Mutating an antibody Fv against a molybdopterin synthase sulfur carrier subunit

The target is the molybdopterin synthase sulfur carrier subunit from unclassified Candidatus Bathyarchaeota: MPKNETERKRMTEPGVDRTVSVRLVGVFKKAYGKDRVTVEMRGKEALRDAIKRLVQSSPDLGRLLIDPELGTPLPNAVILVNGKEINLLNGLNTTLMGGDEVVLIPVIHGG

The starting binder is an antibody Fv, made of heavy-chain and light-chain variable domains: VH: QVQLVQSGAEVKKPGASVKVSCKAFGYTDDYFYIHWVRQAPGQGLEWVGWINIDNGDTNYAQKFQGRVTMTRDTSISTAYMELSRLRSDDTAVYYCARQEEFGPFLLIWGQGTMVTVSS VL: DIQMTQSPSSVSASVGDRVTIACRASESIKNYLNWYQQRPGKAPQLLIYAASGLRSGVPSRFSGSGSGTDFTLTINSLQPEDFATYYCQQANYNTSTFGGGTKLEIK

A model of the two together, with the target as the first chain:
């Protein structure tokens, strides 16, 4: 009886992985204390939502990542989603899915 | 440049309501919060609550729950705070202030609106 | 509600002095602590965010420190323009509470 196989497939469908991996580089890694953080997602979410939760859980990281005058991470970080810079995607509105990797790379200003 | 401009001074009798507006200029999206903070004459700052401009969600200080309503109209970039059942100790300057999406601090403040409640 | 206790309520000091203002939270607020300066008749202005982050354009004689429940604002080498009232604020992404304020009077 193949009923159990169909029901098992429904119950174990892909997409139940509800986490995104965030890799932290340089001063962001130092501020957080390690090079990776797992962010839980509540369904289909945008990159901005993951970043908001990350800085809410780590004020020290948020102080470095977020430009206080512009209110965004864009001046201070290059942001990759699955290896692709968000400028080539939907920016901070880029949709994240379970298993995605976000990389936050500090922008170095000369001196 | 972002600027918040508030409506003019109000004089009210006890038991009335007041609605203060806060119009935002010089920004291109709705990913921010407007906080309301009041200051009675000679006193400190008192947080009233916030409204999320993106989705309209609100959160009020417990002291004001049931008397305050915050709304917004994104088509004219304006937030509102309405305080009902006014009493003399509601006399204060009411400020609106902008919190950016990613930083829980109040960077841009309106000029303040004096609300006087007297019999 | 989180209570914020700020001390002293007022301080009188001379130009060039070092002044320290304390703020205590009734429970841990991590680094979610901001400092504001308010001049008479004006809206408050942000000085320090996330306990120790200095807002752009704020002079380096201002500094913030602390985490958890105990925080300080320090002004090194007090200047005449620093005459104002100072407020701490706890501000997580949910609620906010201000301290009672510290009035700084310059002799």

The site on the target combines helical residues (R48, I51, K52, V55, Q56, P59, D60, G62 and R63) with loop residues (I66, P68, E69, G71, T72, P73 and N93). At the start, the third heavy-chain binding loop, CDR-H3, reaches from target R48 and K52 across to the I66–P73 loop. The light chain meets target Q56, P59, D60, R63, P68 and E69.

All structures and binding outcomes here come from computation, not measurement. Residues are numbered sequentially along each chain, not by an antibody scheme. Each design is built from and compared with the best one so far, called the reference.

1. The design containing heavy-chain E100N is predicted to bind about as tightly as the starting sequence. Glutamate and asparagine both rest against target G71 from this CDR-H3 position, so that contact does not appear to need a negative charge. Elsewhere, light-chain Y32 stops packing against target Q56. The starting sequence remains the reference.

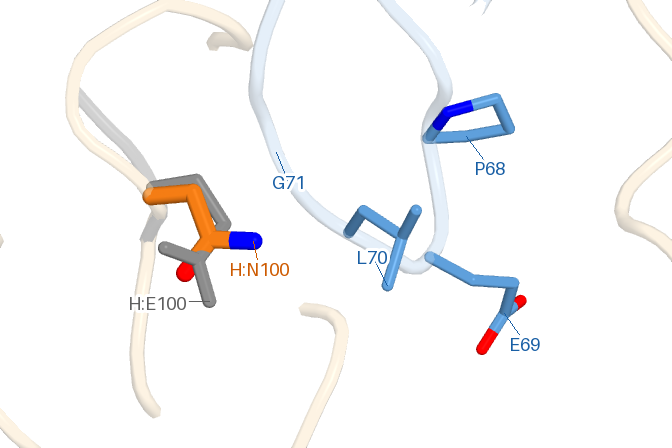
Heavy-chain E100N is shown near target P68, E69 and G71, with the old binder laid onto the new pose, the old side chain gray, the new one orange and target residues blue. Here and below, any dashes link polar atoms that lie close in one sampled model; the text follows the consensus of the predictions, so the two can differ.

2. Heavy-chain G103L modifies the same loop, and predicted affinity rises sharply. Glycine has no steady contact with the target, whereas leucine reaches target I66, P68 and G71, probably covering nonpolar surface that was left open. Light-chain S52 also gains a hydrogen bond to target R63, while heavy-chain E101, F102 and L107 each lose some packing. This design becomes the reference.

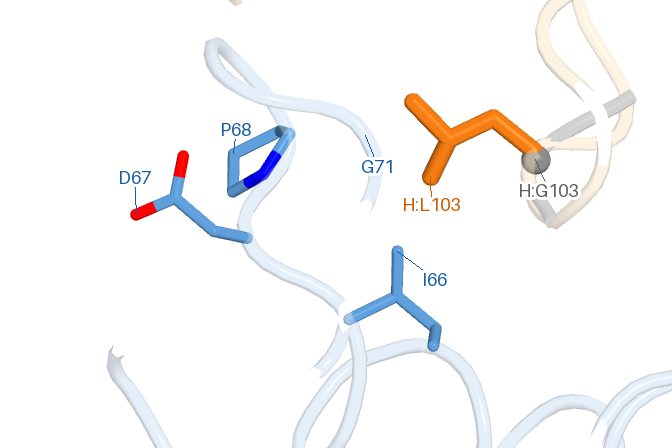
Heavy-chain G103L is shown with target I66, D67, P68 and G71.

3. For the heavy-chain Y31T variant, predicted affinity falls far below that of the reference. In the reference, this CDR-H1 tyrosine lies against target R48 and hydrogen-bonds to target N93. Threonine only grazes R48, and its hydroxyl presumably cannot reach N93. Heavy-chain E101 also ends up near the like charge of target D49.

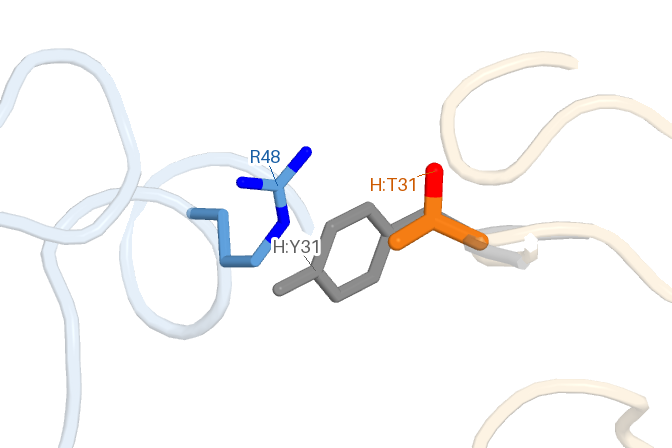
Heavy-chain Y31T is shown beside target R48, with the old binder laid onto the new pose.

4. With light-chain N31S applied in CDR-L1, binding is expected to stay about the same. Serine keeps the contact with target P59 but gives up asparagine's hydrogen bond to target D60. Packing shifts around heavy-chain F102 and L103, and light-chain S52 loses its bond to target R63. Either these hydrogen bonds contribute little or the new packing offsets them. The mutation is not kept.

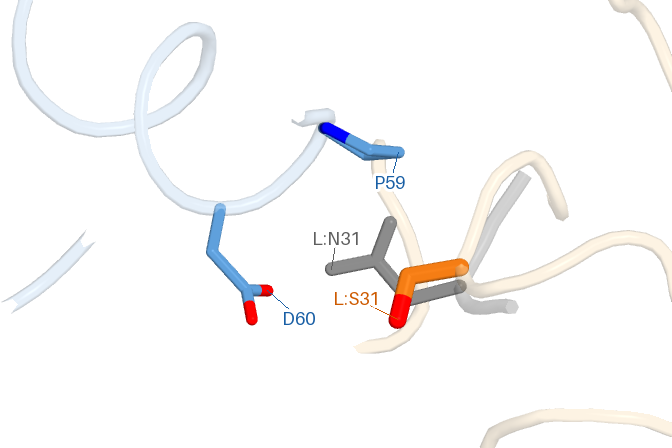
Light-chain N31S is shown with target P59 and D60.

5. The design containing heavy-chain F102I is predicted to bind far more loosely. The CDR-H3 phenylalanine sits between a target helix and loop, touching R48, I51, K52, I66 and P73. The isoleucine variant cannot be placed reliably on the target, so its contacts are unknown. Being nonpolar is apparently not enough here, and a broad, flat ring may be needed.

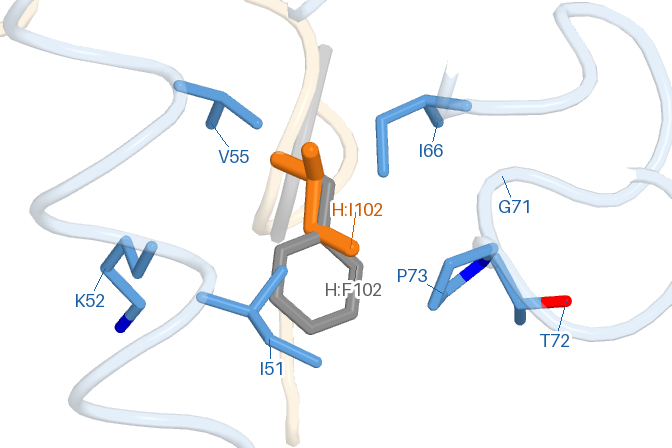
Heavy-chain F102I is laid onto the earlier design's pose, among target I51, K52, I66 and P73.

6. Heavy-chain Y31W enlarges the aromatic side chain in CDR-H1, and predicted affinity drops steeply. No dependable bound arrangement emerges to compare with tyrosine's contacts at target R48 and N93. Tryptophan is bulkier and lacks the hydroxyl, and either difference could be responsible.

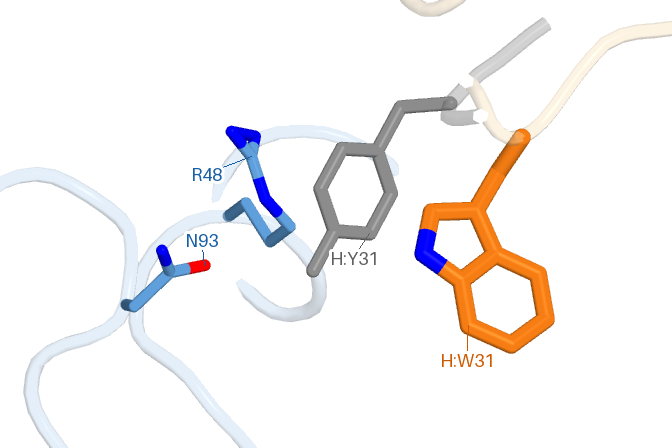
Heavy-chain Y31W is shown with target R48 and N93.

7. For the heavy-chain Y31R variant, computed affinity falls relative to the reference. Arginine still lies against target R48, which may be why it costs less than threonine or tryptophan. However, it brings two positive charges together and loses the hydrogen bond to target N93. Heavy-chain E101 again comes close to the acidic target D49.

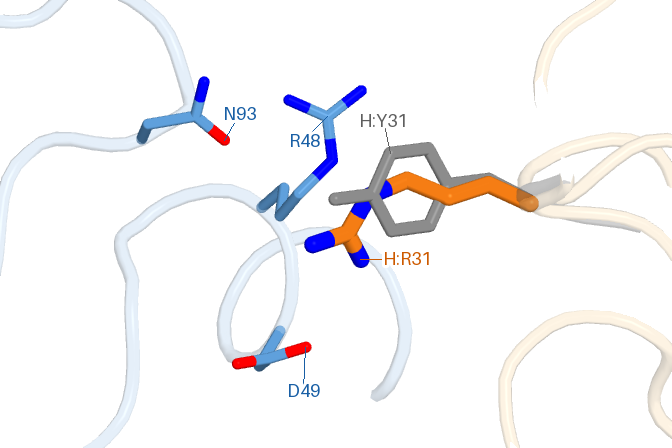
Heavy-chain Y31R is shown near target R48, D49 and N93, with the old binder laid onto the new pose.

8. With heavy-chain Y31S applied, predicted binding is greatly reduced. The variant's position on the target is uncertain, but serine, like threonine, is probably too short to cover target R48 or reach N93. Together, these substitutions suggest that tyrosine suits the position by combining a ring of suitable size with a hydroxyl at its tip. The reference keeps it.

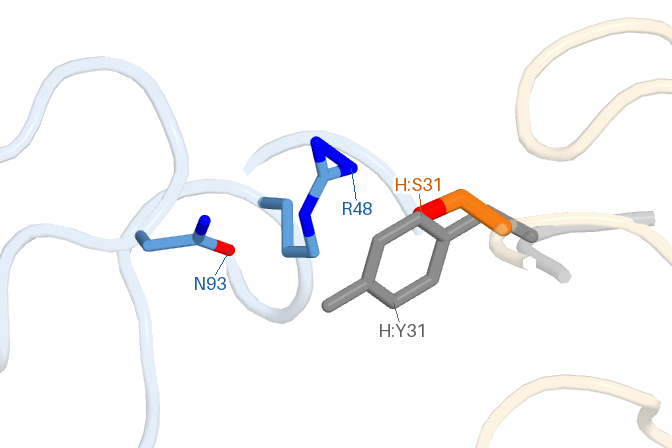
Heavy-chain Y31S is shown with target R48 and N93.

9. The design containing light-chain Y49F is predicted to bind with essentially unchanged tightness. This framework residue rests on target P68 with or without its hydroxyl, and phenylalanine also touches target R63. Heavy-chain E101 loses a salt bridge to target K52, with no evident net cost. This tyrosine's hydroxyl seems dispensable, but the reference stays as it is.

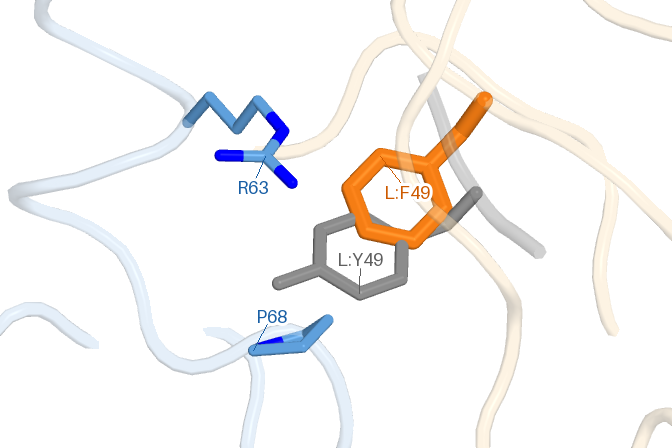
Light-chain Y49F is shown with target R63 and P68.

10. Light-chain S56D adds a negative charge to CDR-L2, and modelled affinity holds steady. Serine touches target E69, while aspartate makes no lasting target contact, which may spare it repulsion from that glutamate. The salt bridge between heavy-chain E101 and target K52 again disappears. The mutation is not carried forward.

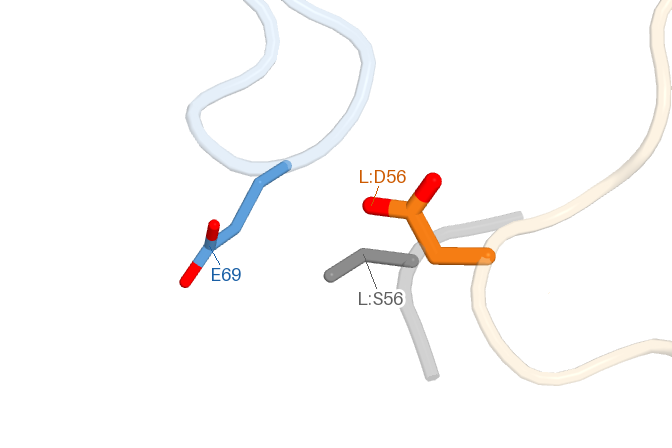
Light-chain S56D is shown beside target E69.

11. For the heavy-chain F102T variant, predicted affinity falls a long way. As with isoleucine, the modelling settles on no trustworthy complex. Threonine is small, branched and polar, so it probably cannot replace the ring's packing against target I51, I66 and P73 and the long side chains of R48 and K52.

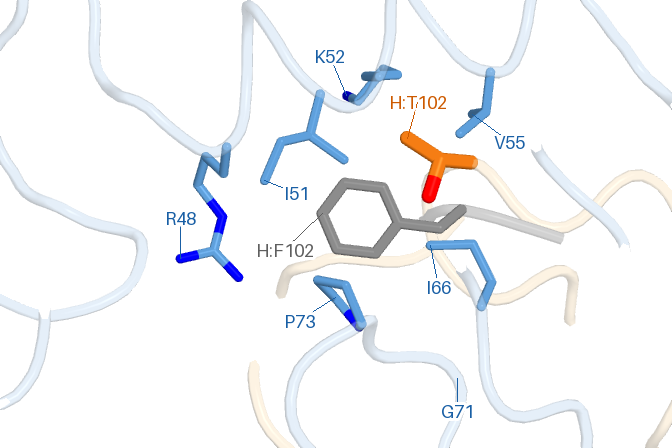
Heavy-chain F102T is laid onto the earlier design's pose, among target R48, I51, K52, I66 and P73.

12. With heavy-chain F102Y applied, binding is predicted to weaken, though less than with isoleucine or threonine. Tyrosine keeps phenylalanine's contacts, adds target V55 and T72, and hydrogen-bonds to the backbone of target R48. Meanwhile, heavy-chain E101 loses its salt bridge to target K52 and approaches target D49. Burying a hydroxyl in a largely nonpolar pocket may cost more than the new bond repays, so extra contacts need not mean a better design.

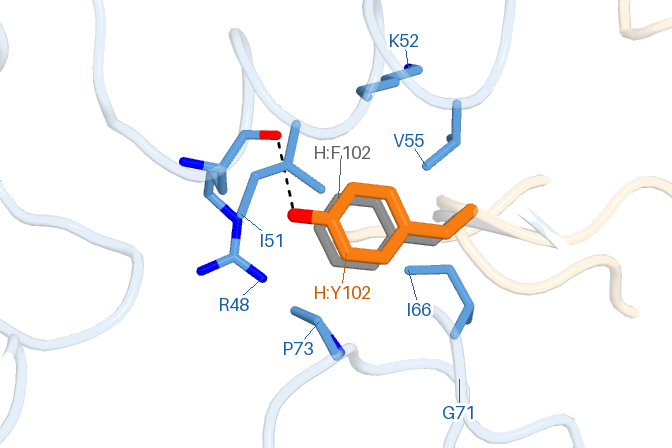
Heavy-chain F102Y is shown with target R48, I51, K52, V55, I66 and P73.

13. The design containing light-chain Y93L is predicted to bind more loosely. Both side chains meet target Q56 from CDR-L3, so the local contact does not explain the result. Farther away, light-chain K30, Y49 and S56 lose touch with target P59, P68 and E69, respectively, while heavy-chain E101 and F102 and light-chain Y32 gain packing. The tyrosine may help seat the light chain, and it is retained.

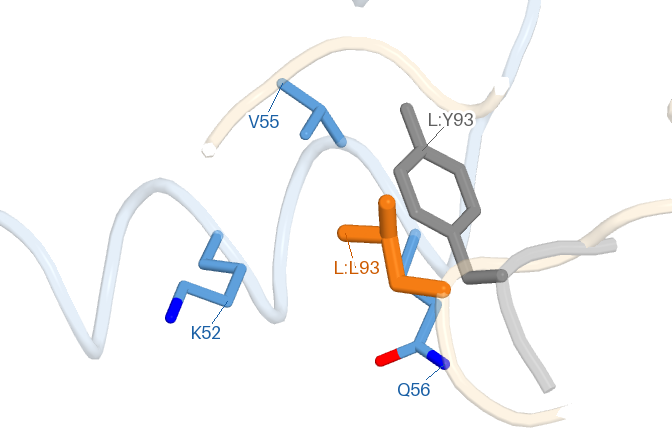
Light-chain Y93L is shown with target K52, V55 and Q56.

14. Light-chain A50E places an acidic side chain in CDR-L2, and predicted affinity rises. Alanine sits against target R63, whereas glutamate only brushes target P59 and R63, so closer packing does not account for the gain. Attraction to the positive arginine is plausible, although no salt bridge is seen. This design, carrying heavy-chain G103L and light-chain A50E, becomes the reference.

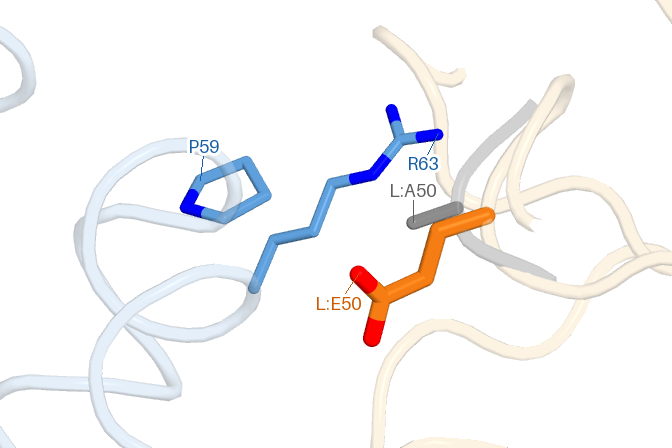
Light-chain A50E is shown with target P59 and R63.

15. For heavy-chain E100N, now made in this new reference, computed affinity rises. The residue still rests on target G71. Heavy-chain L107 gains contact with target E69 and light-chain Y49 with target R63, while heavy-chain L103 leaves target P68 and G71. The same mutation makes little difference in design 1, so its benefit seems to depend on one or both mutations adopted since. Removing a negative charge near target E69 may matter more in this setting. This design becomes the reference.

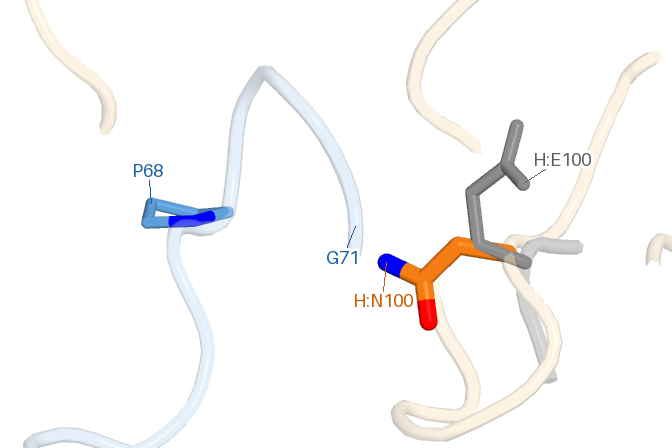
Heavy-chain E100N is shown with target P68 and G71.

16. With light-chain S56G applied, predicted binding is maintained. Serine's contact with target E69 dwindles to a faint touch, and light-chain Y49 loses contact with target R63. Since aspartate is also tolerated here, the serine side chain probably contributes little. The reference is unchanged.

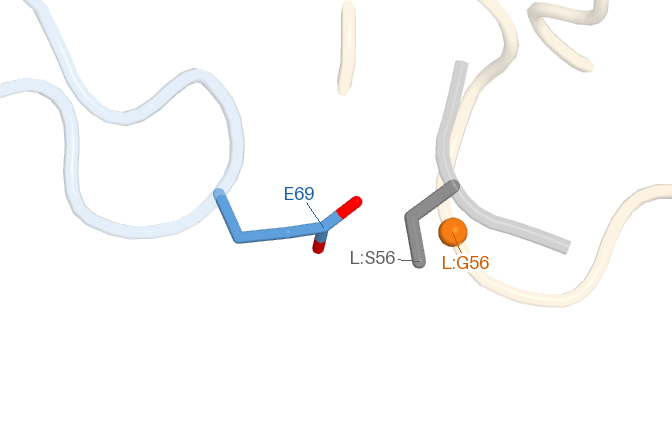
Light-chain S56G is shown beside target E69.

17. The design containing heavy-chain L103W is predicted to bind much more loosely. Leucine in the reference lies against target G62 and I66. Tryptophan keeps both and adds target R63, while heavy-chain E101 gains packing against target R48, so the contacts alone do not explain the drop. One reading is that the space fits a medium-sized side chain, with glycine underfilling it and tryptophan straining it.

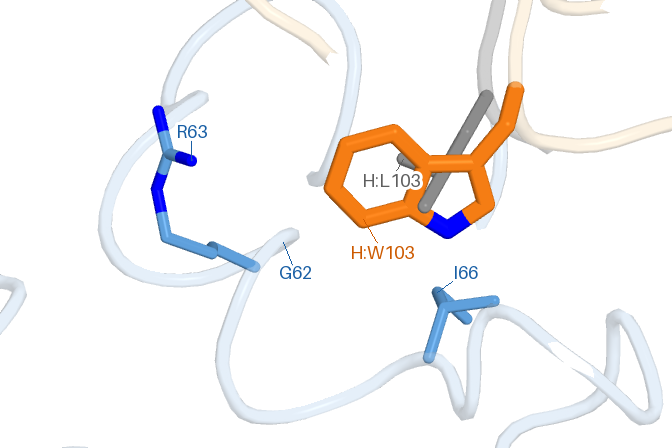
Heavy-chain L103W is shown with target G62, R63 and I66.

18. Heavy-chain E101S removes a charge from CDR-H3, and predicted affinity falls. Glutamate forms a salt bridge with target R48, whereas the short, neutral serine scarcely reaches target R48 or K52. Losing that charge pair is the likely cause, and the glutamate stays.

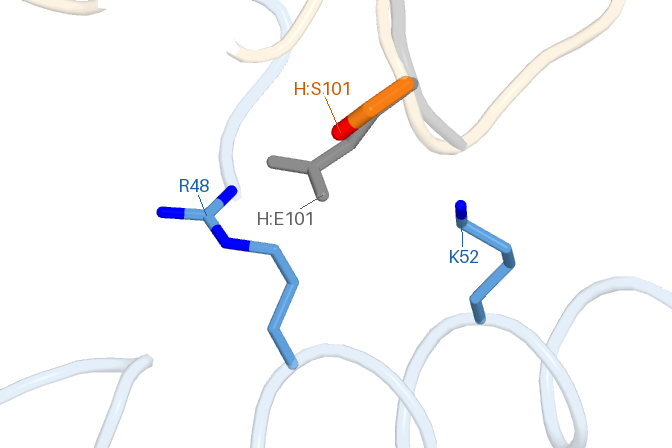
Heavy-chain E101S is shown with target R48 and K52.

The best design overall is design 15, which carries heavy-chain E100N and G103L and light-chain A50E. It is predicted to bind far better than the start, and its interface is modelled with confidence.

Its sequence is: VH: QVQLVQSGAEVKKPGASVKVSCKAFGYTDDYFYIHWVRQAPGQGLEWVGWINIDNGDTNYAQKFQGRVTMTRDTSISTAYMELSRLRSDDTAVYYCARQNEFLPFLLIWGQGTMVTVSS VL: DIQMTQSPSSVSASVGDRVTIACRASESIKNYLNWYQQRPGKAPQLLIYEASGLRSGVPSRFSGSGSGTDFTLTINSLQPEDFATYYCQQANYNTSTFGGGTKLEIK

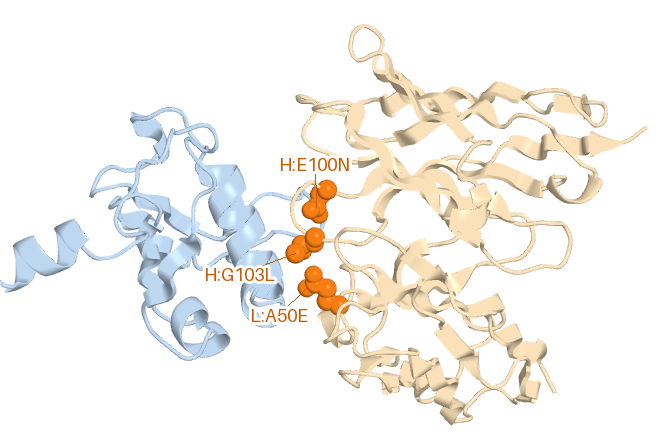
The whole final complex is shown with the target pale blue, the binder pale orange and the side chains that differ from the start as orange spheres.

Against this target, the predictions favor a binder centered on CDR-H3. They favor phenylalanine at heavy-chain 102, in the pocket lined by target R48, I51, K52, I66 and P73, and a medium-sized nonpolar residue, leucine, at heavy-chain 103 against target G62 and I66. Target R48 is best met by glutamate at heavy-chain 101, which pairs with its charge, and tyrosine at heavy-chain 31, which lies against it while bonding to target N93.

Around this core, the predictions favor tyrosine at light-chain 93 beside target Q56 and glutamate at light-chain 50 near target R63. Neutral asparagine at heavy-chain 100 is preferred once the other retained mutations are present. Light-chain 31, 49 and 56 tolerate the substitutions tried. Light-chain Y32 bonds to the backbone of target Q56 and light-chain R55 pairs with target E69 in both the starting and final models, but their importance is untested.

The changes to avoid, according to the predictions, are shrinking, enlarging or placing a positive charge at heavy-chain 31, removing the ring or adding a hydroxyl at heavy-chain 102, putting glycine or tryptophan at heavy-chain 103, giving up the salt bridge at heavy-chain 101, and trading the ring at light-chain 93 for leucine.